User: What is the target, and where does the binder sit?

Reply: The target is PqqD from Hyphomicrobiales, a protein of pyrroloquinoline quinone biosynthesis. The site spans a group of strands, their connecting loops and the neighboring helices.

User: The binder is an 80-residue minibinder, and these are the sequences.

Target: MGSITKDTVLAFGPAATVQPVGDGVVVLLTDSGQLFTGNATAEAVLRLVDGRRRVADIGAGLCDEFEVELDDAIGDTLGVAAELVEERILVVVG

Starting binder: PRRDYRKRIEIERVKPEDAVEKIREILDENPESADRLLPFLLEMIEPYVDPGGNTPYTYEFKEGLEEIVREYREQEEAQQ

Folding the sequences together gives this model.
């Protein structure tokens, strides 16, 4: 995957639209109609993306909400962030 | 209180041919979400629906979502 690190800042891509459903989430890319579904922790990651938070900040937010150690949350966020950027749901800002 | 993190962060790309059925599955598990999810999806895809053109997948998706809307209305009427 790319060079996403714990200091990378993420924002939503221009076609990404997000709707929480139950405890999970649905994402639609409007320019292709591509649908994604995610679990409760994916919803929380997406809820924390604001174009200012680093991956590390998102991981800390997960620790505030979920029973997870910071290093594990950051690692999991790095993995999913790489995937979300590849799918154009997220983009790297800095 | 903090929530259970037992499952990892999971996001799944849904194949175009499975999209309508996936939405049905989500709504079967979360029927109260229909009033929010279905209009959201229909509103978001509407500018990009092209029945004869570049994105025939979005036309089929729209048609499938509208069928689910009709089914939900029929079920609600039958239960009242």
């Amino acid at each position: 995957m790319g060079s996403i690190t714990k200091d990378t800042v993420l924002a939503f891509g221009p076609a990404a639209t997000v709707q929480p459903v139950g405890d999970g989430v649905v994402v639609l890319l409007t320019d292709s109609g591509q649908l994604f579904t995610g679990n409760a922790t994916a919803e929380a990651v997406l809820r924390l993306v604001d174009g200012r938070r680093r991956v590390a900040d998102i991981g800390a937010g997960l620790c505030d909400e979920f029973e997870v150690e910071l290093d594990d949350a950051i690692g999991d966020t790095l993995g999913v962030a790489a995937e979300l950027v590849e799918e154009r749901i997220l983009v790297v800002v800095g | 209180p903090r929530r259970d993190y037992r499952k990892r962060i999971e996001i799944e790309r849904v194949k175009p041919e499975d999209a309508v059925e996936k939405i049905r599955e989500i709504l079967d598990e979360n029927p109260e979400s229909a009033d929010r999810l279905l209009p959201f999806l229909l509103e978001m895809i509407e500018p990009y629906v092209d029945p004869g053109g570049n994105t025939p997948y979005t036309y089929e998706f729209k048609e499938g979502l509208e069928e689910i809307v009709r089914e939900y209305r029929e079920q609600e009427e039958a239960q009242q």

How does it engage the target?

Reply: The binder's N-terminal loop runs along the target's helices, and its residues 10 to 14 pair through the backbone with target L35, T37 and N39. Its helices cover the target's strands around V21 and L28. All structures and binding outcomes here are computed estimates, and none has been measured. Each trial mutates the parent, meaning the best design so far, and is compared with it.

User: The first trial is A19W with P47V. Is that positive, negative or null for affinity?

Reply: Positive, by prediction. In the binder's first helix, A19 only grazes target L35, whereas W19 lies against G33, Q34 and L35. The broad ring plausibly covers surface that alanine cannot reach. Position 47, in the second helix, has no steady contact as either residue. The mutations share the credit, and both enter the parent.

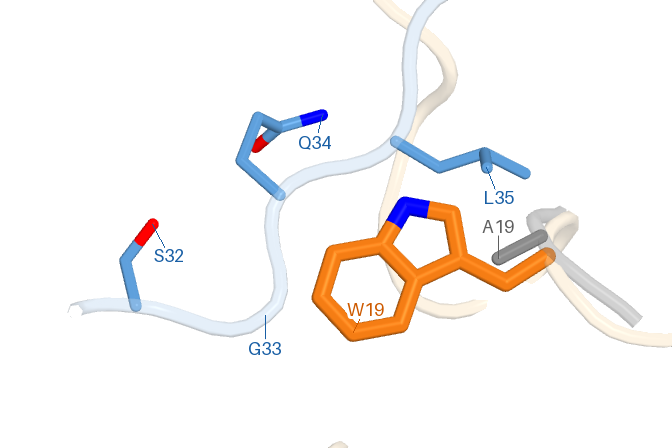
Close-up of A19W with target S32, G33, Q34 and L35, showing the old side chain in gray, the new in orange and target residues in blue. Here and below, any dashes link polar atoms that lie close in one sampled model; the description keeps to bonds found in a majority of the models.

User: Does L41R retain, exceed or fall short of the parent's binding?

Reply: It is predicted to fall far short. L41, in the binder's second helix, rests on target L28, while arginine loses that contact and only brushes L35. A charge is probably costly among these leucines.

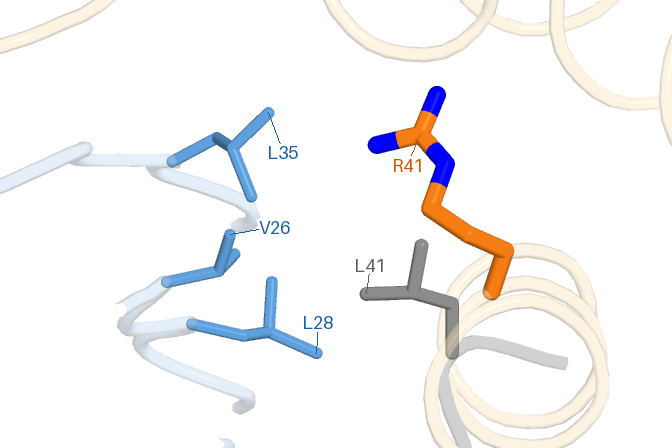
Close-up of L41R with target V26, L28 and L35.

User: Which way does S33F with I45W shift affinity?

Reply: Downward, in the prediction. Both second-helix positions gain contact: F33 covers target P20, V21 and G22, and W45 meets L28 and G33, where the old residues hardly reach. But binder R13 and V14 lose hydrogen bonds to target Q34, so the added bulk may disturb the strand pairing.

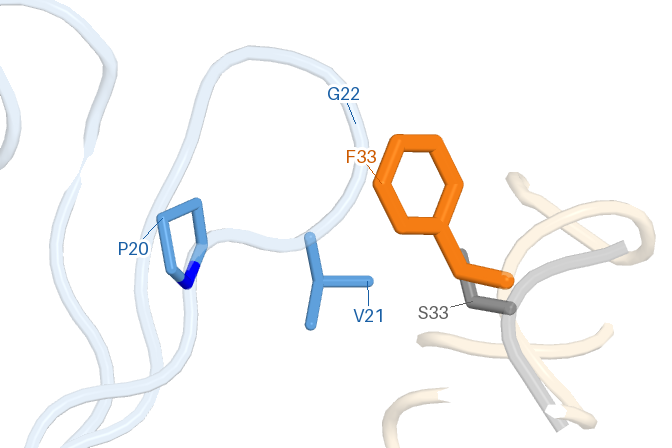
Close-up of S33F with target P20, V21 and G22.

User: How would you rate R8T with E12V?

Reply: Null for predicted affinity, so the parent stays. Binder loop position 8 keeps its backbone hydrogen bonds to target N39 and T41, and strand position 12 still pairs with T37. Backbone contacts can survive a change of side chain, which probably explains the tolerance.

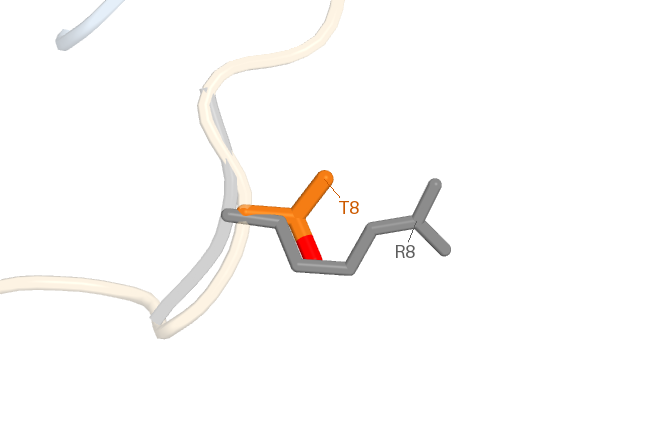
Close-up of R8T, with no target residue near enough to be drawn.

User: How does R36K compare with the parent?

Reply: It retains the predicted binding and is not adopted. Arginine and lysine are both long and positive, and either only skims target Q19 from the binder's second helix.

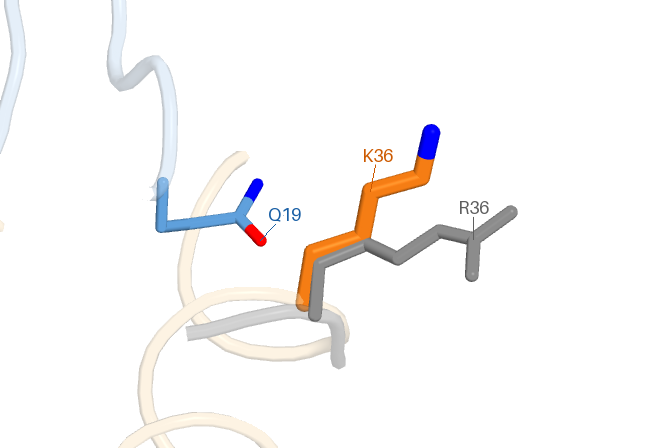
Close-up of R36K with target Q19.

User: In which direction does Y48I move affinity?

Reply: Sharply downward, as modelled. Y48, in the binder's second helix, leans on target T30, while isoleucine makes no steady contact. Binder V47 picks up T30, but R13 and V14 lose contacts with target Q34. The cost may come from that wider shift more than from the missing ring.

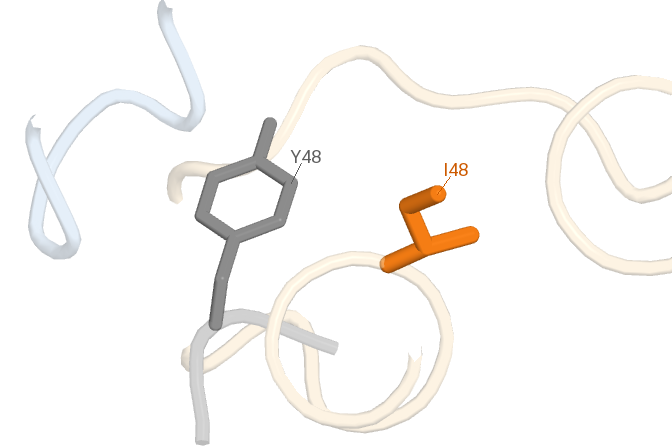
Close-up of Y48I, with the old binder laid onto the new pose and no target residue near enough to be drawn.

User: Is I23M positive, negative or null?

Reply: Negative, by prediction. I23, in the binder's first helix, sits against target L35, while methionine only grazes V26 and L35. The branched side chain seems to fit better than the flexible one, even though binder F40 gains contacts in the variant.

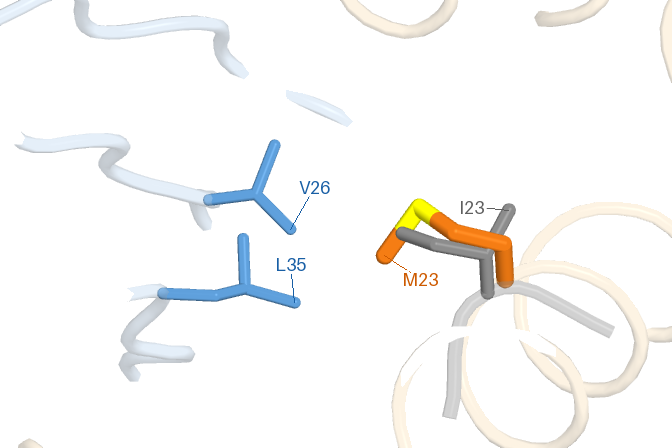
Close-up of I23M with target V26 and L35.

User: Does E10Y match, beat or trail the parent?

Reply: It is expected to match it, and the parent stays. This binder loop position hydrogen-bonds to target N39 through its backbone, which tyrosine does just as glutamate does.

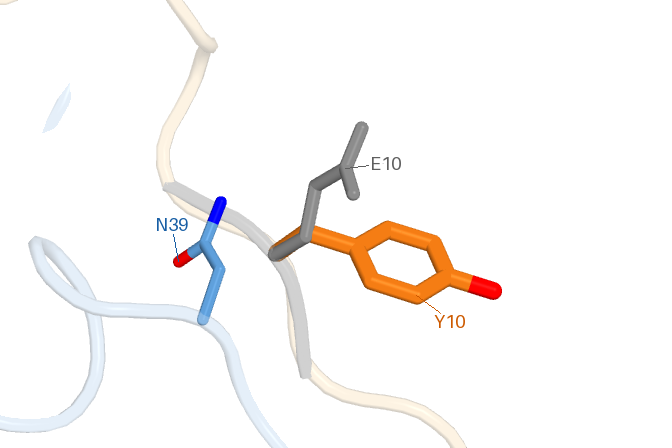
Close-up of E10Y with target N39.

User: Where does E12R with V14A take affinity?

Reply: Far downward, in the prediction. Binder R12 keeps the backbone pairing with target T37. Just past the binder's strand, A14 still holds target L35 but loses valine's contact with F36 and its backbone bond to Q34. That makes V14A the likelier cause, though this trial cannot separate the two.

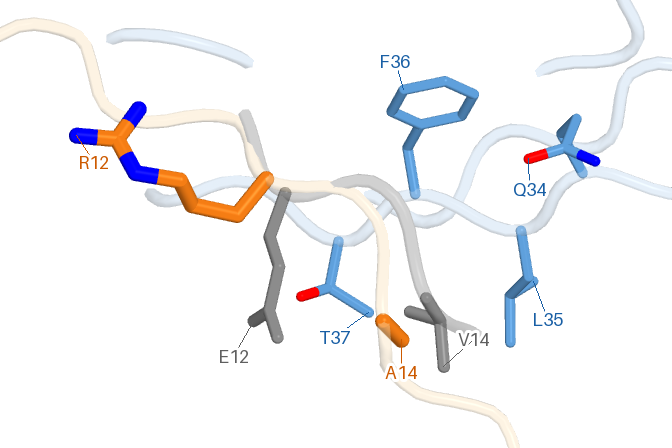
Close-up of V14A and E12R with target Q34, L35, F36 and T37.

User: What is the rating for P51Q?

Reply: Positive for predicted affinity, and it joins W19 and V47 in the parent. P51 has no steady target contact, and glutamine only brushes target T30 and D31. Nearby, binder V47 gains target T30 and Y48 gains G33, though L41 loses its firm contact with L28. Removing a proline may let this stretch of the second helix settle against the target's loop.

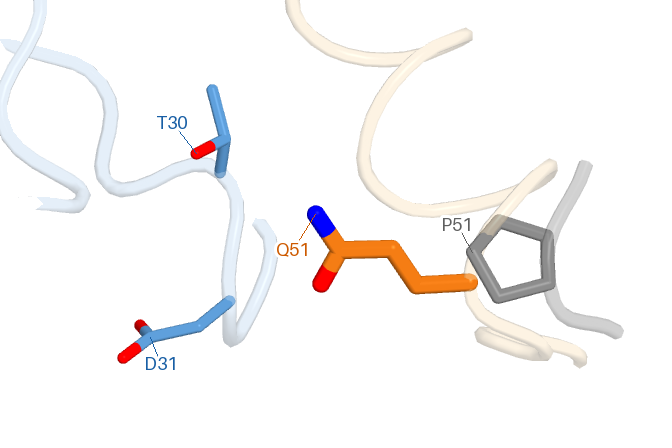
Close-up of P51Q with target T30 and D31.

User: Does L37F with L41I keep, exceed or fall short of the new parent's binding?

Reply: It falls far short, as computed. In the binder's second helix, L37 nestles against target V21 and V26, while F37 trades V21 for Q19. I41 loses leucine's light contacts with target V26, L28 and L35. Both remain hydrophobic, so shape seems to matter here.

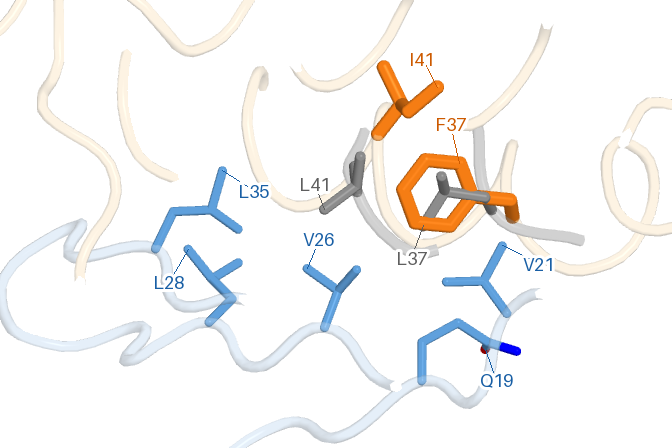
Close-up of L37F and L41I with target Q19, V21, V26, L28 and L35.

User: Which way does E10D with Y48V shift affinity?

Reply: Neither way, by prediction, so neither is kept. Binder D10 preserves the backbone bonds to target N39. V48 gives up tyrosine's contacts with target D31 and S32 but holds T30 and G33, unlike isoleucine in the earlier parent. The ring appears dispensable here, although the different parent and the accompanying mutation blur the comparison.

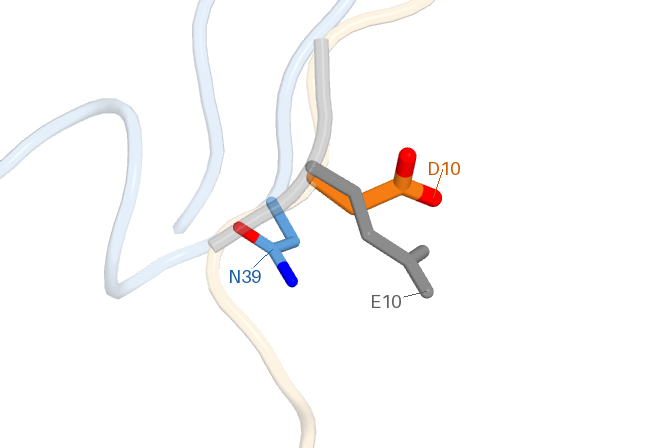
Close-up of E10D with target N39.

User: How do you rate Y5R with I11N?

Reply: Null in the prediction, and the parent stays. In the binder's loop, R5 loses tyrosine's contacts with target T41, F66 and V68 and its hydrogen bond to D76. In the strand, N11 exchanges hydrophobic contact with target F36 and L84 for hydrogen bonds to N39 and E83. The segment seems to rearrange, with new contacts perhaps offsetting the losses.

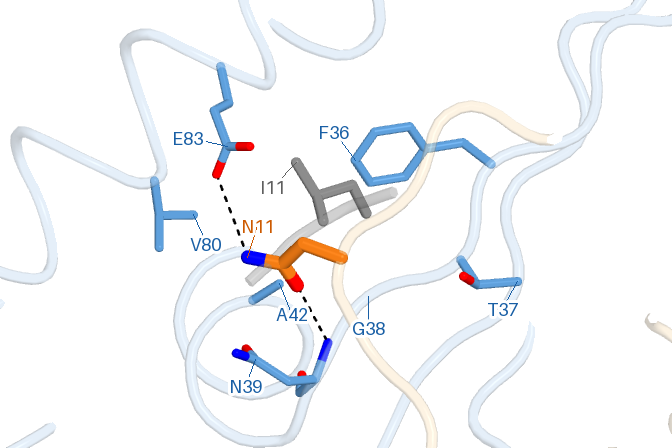
Close-up of I11N with target F36, T37, G38, N39, A42, V80 and E83.

User: How does L37F alone compare with the parent?

Reply: Its predicted binding falls far short. The ring keeps target V21 and V26 and adds Q19, yet binder R13 and V14 lose contacts with target Q34. Phenylalanine may be too bulky to let the binder seat properly. It could account for the earlier paired drop, leaving the effect of L41I unknown.

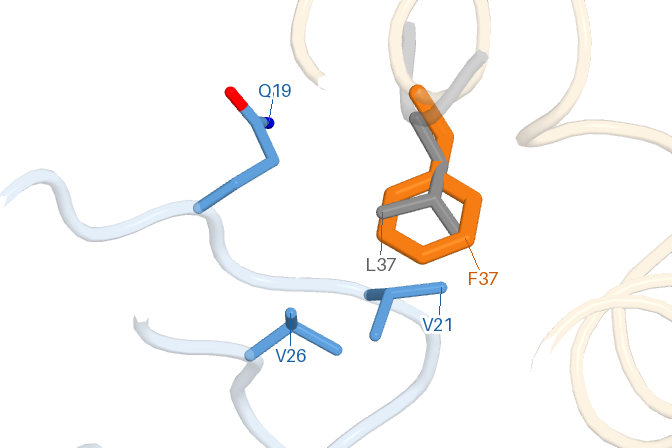
Close-up of L37F with target Q19, V21 and V26.

User: In which direction does R2D move affinity?

Reply: Neither direction, as modelled, so it is not kept. Near the binder's tip, R2 hydrogen-bonds to the backbone of target C63, F66 and V68, while aspartate just skims E65. Those bonds apparently contribute little, or new contacts such as binder P1 with target F66 compensate.

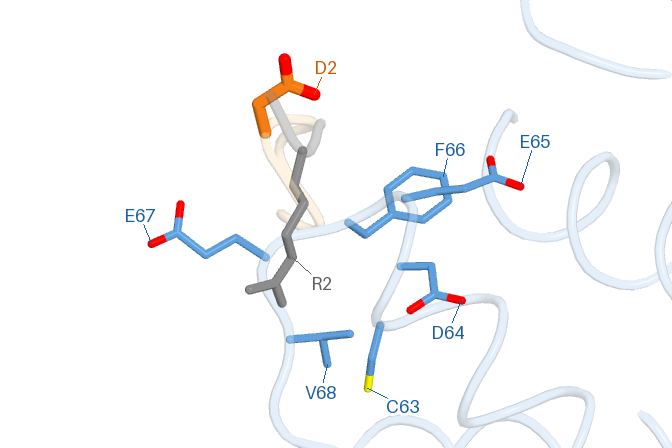
Close-up of R2D with target C63, D64, E65, F66, E67 and V68.

User: Is R3S with R13F positive, negative or null?

Reply: Strongly negative, by prediction. Binder S3 keeps contact with target F66 but loses the salt bridge to E65 and the backbone bonds to E65 and E67. In the strand, F13 still lies on target Q34 and F36 but loses the hydrogen bond to Q34 and the salt bridge to E87. Charge pairing probably matters, though either mutation could be responsible.

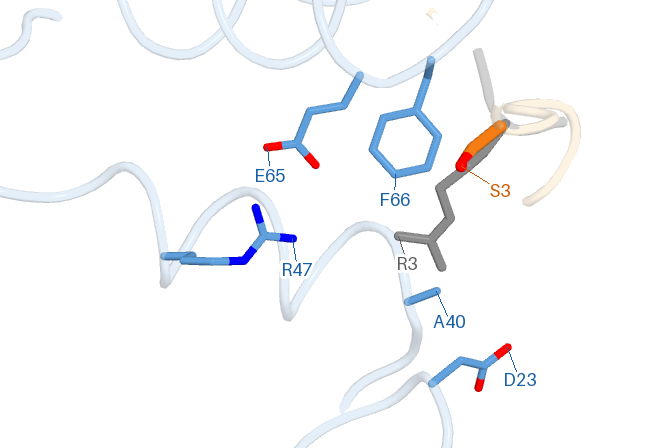
Close-up of R3S with target D23, A40, R47, E65 and F66.

User: Does V47A with F61Y retain, exceed or fall short of the parent's binding?

Reply: It is predicted to fall far short. Binder A47 loses valine's contact with target T30, and Y61, in the third helix, loses phenylalanine's faint contact with L28. Binder V14 and W19 also lose contacts with target Q34. The small local losses hardly explain so large a drop.

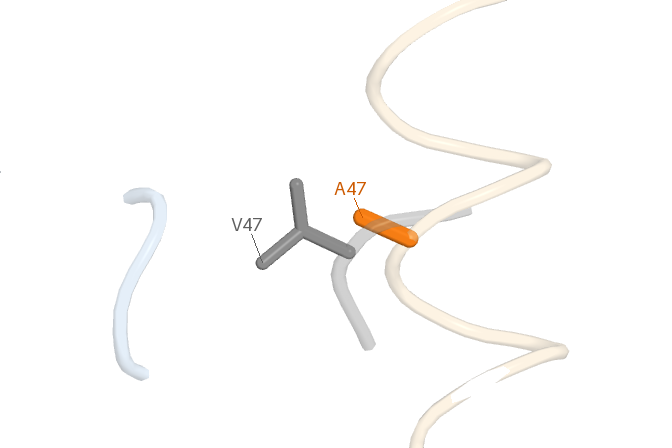
Close-up of V47A, with the old binder laid onto the new pose and no target residue near enough to be drawn.

User: Which way does Y5S shift affinity?

Reply: Neither way, in the prediction, and the parent stays. Serine gives up tyrosine's contacts with target T41, F66 and D76, but remains against V68 and hydrogen-bonds to the backbone of E67. As with Y5R, the binder's loop seems to manage without the ring.

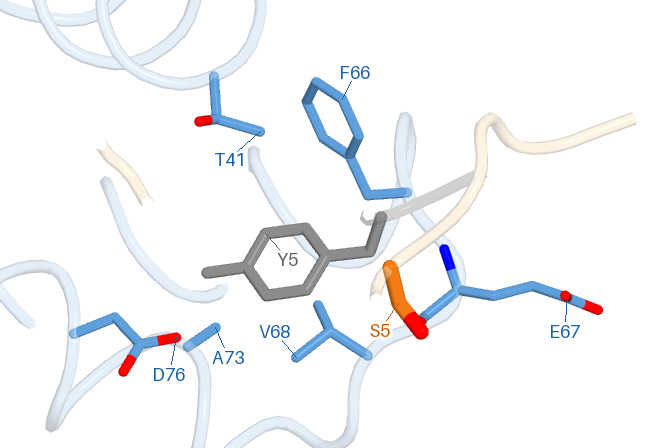
Close-up of Y5S with target T41, F66, E67, V68, A73 and D76.

User: Which design is best overall?

Reply: The one carrying A19W, P47V and P51Q. It is predicted to bind better than the start, with a confidently modelled interface.

Final binder: PRRDYRKRIEIERVKPEDWVEKIREILDENPESADRLLPFLLEMIEVYVDQGGNTPYTYEFKEGLEEIVREYREQEEAQQ

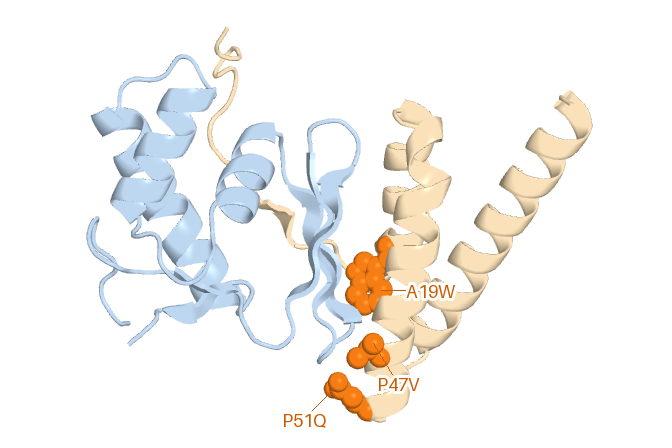
The whole final complex, with the target in pale blue, the binder in pale orange and side chains that differ from the start as orange spheres.

User: What does this target want from a binder?

Reply: The predictions favor backbone pairing along target Q34 to N39, flanked by well-fitted hydrophobic side chains. On the binder, that means I23 against target L35, L37 against V21 and V26, and leucine at 41 near L28. Paired mutations also support, less firmly, tryptophan at 19, valine at 14 and 47, and keeping the salt bridges of R3 and R13 to target E65 and E87. Glutamine is favored over proline at 51. Binder I9 fills a patch around target A42, V45 and V80, but is untested.

Binder positions 2, 5, 8, 10 and 36 tolerate the substitutions tried, while position 48 does best when it stays in touch with target T30. The predictions disfavor arginine at 41, phenylalanine at 37 and methionine at 23. Above all, they argue against changes that loosen the hold of binder R13 and V14 on target Q34, even when those changes add contacts elsewhere.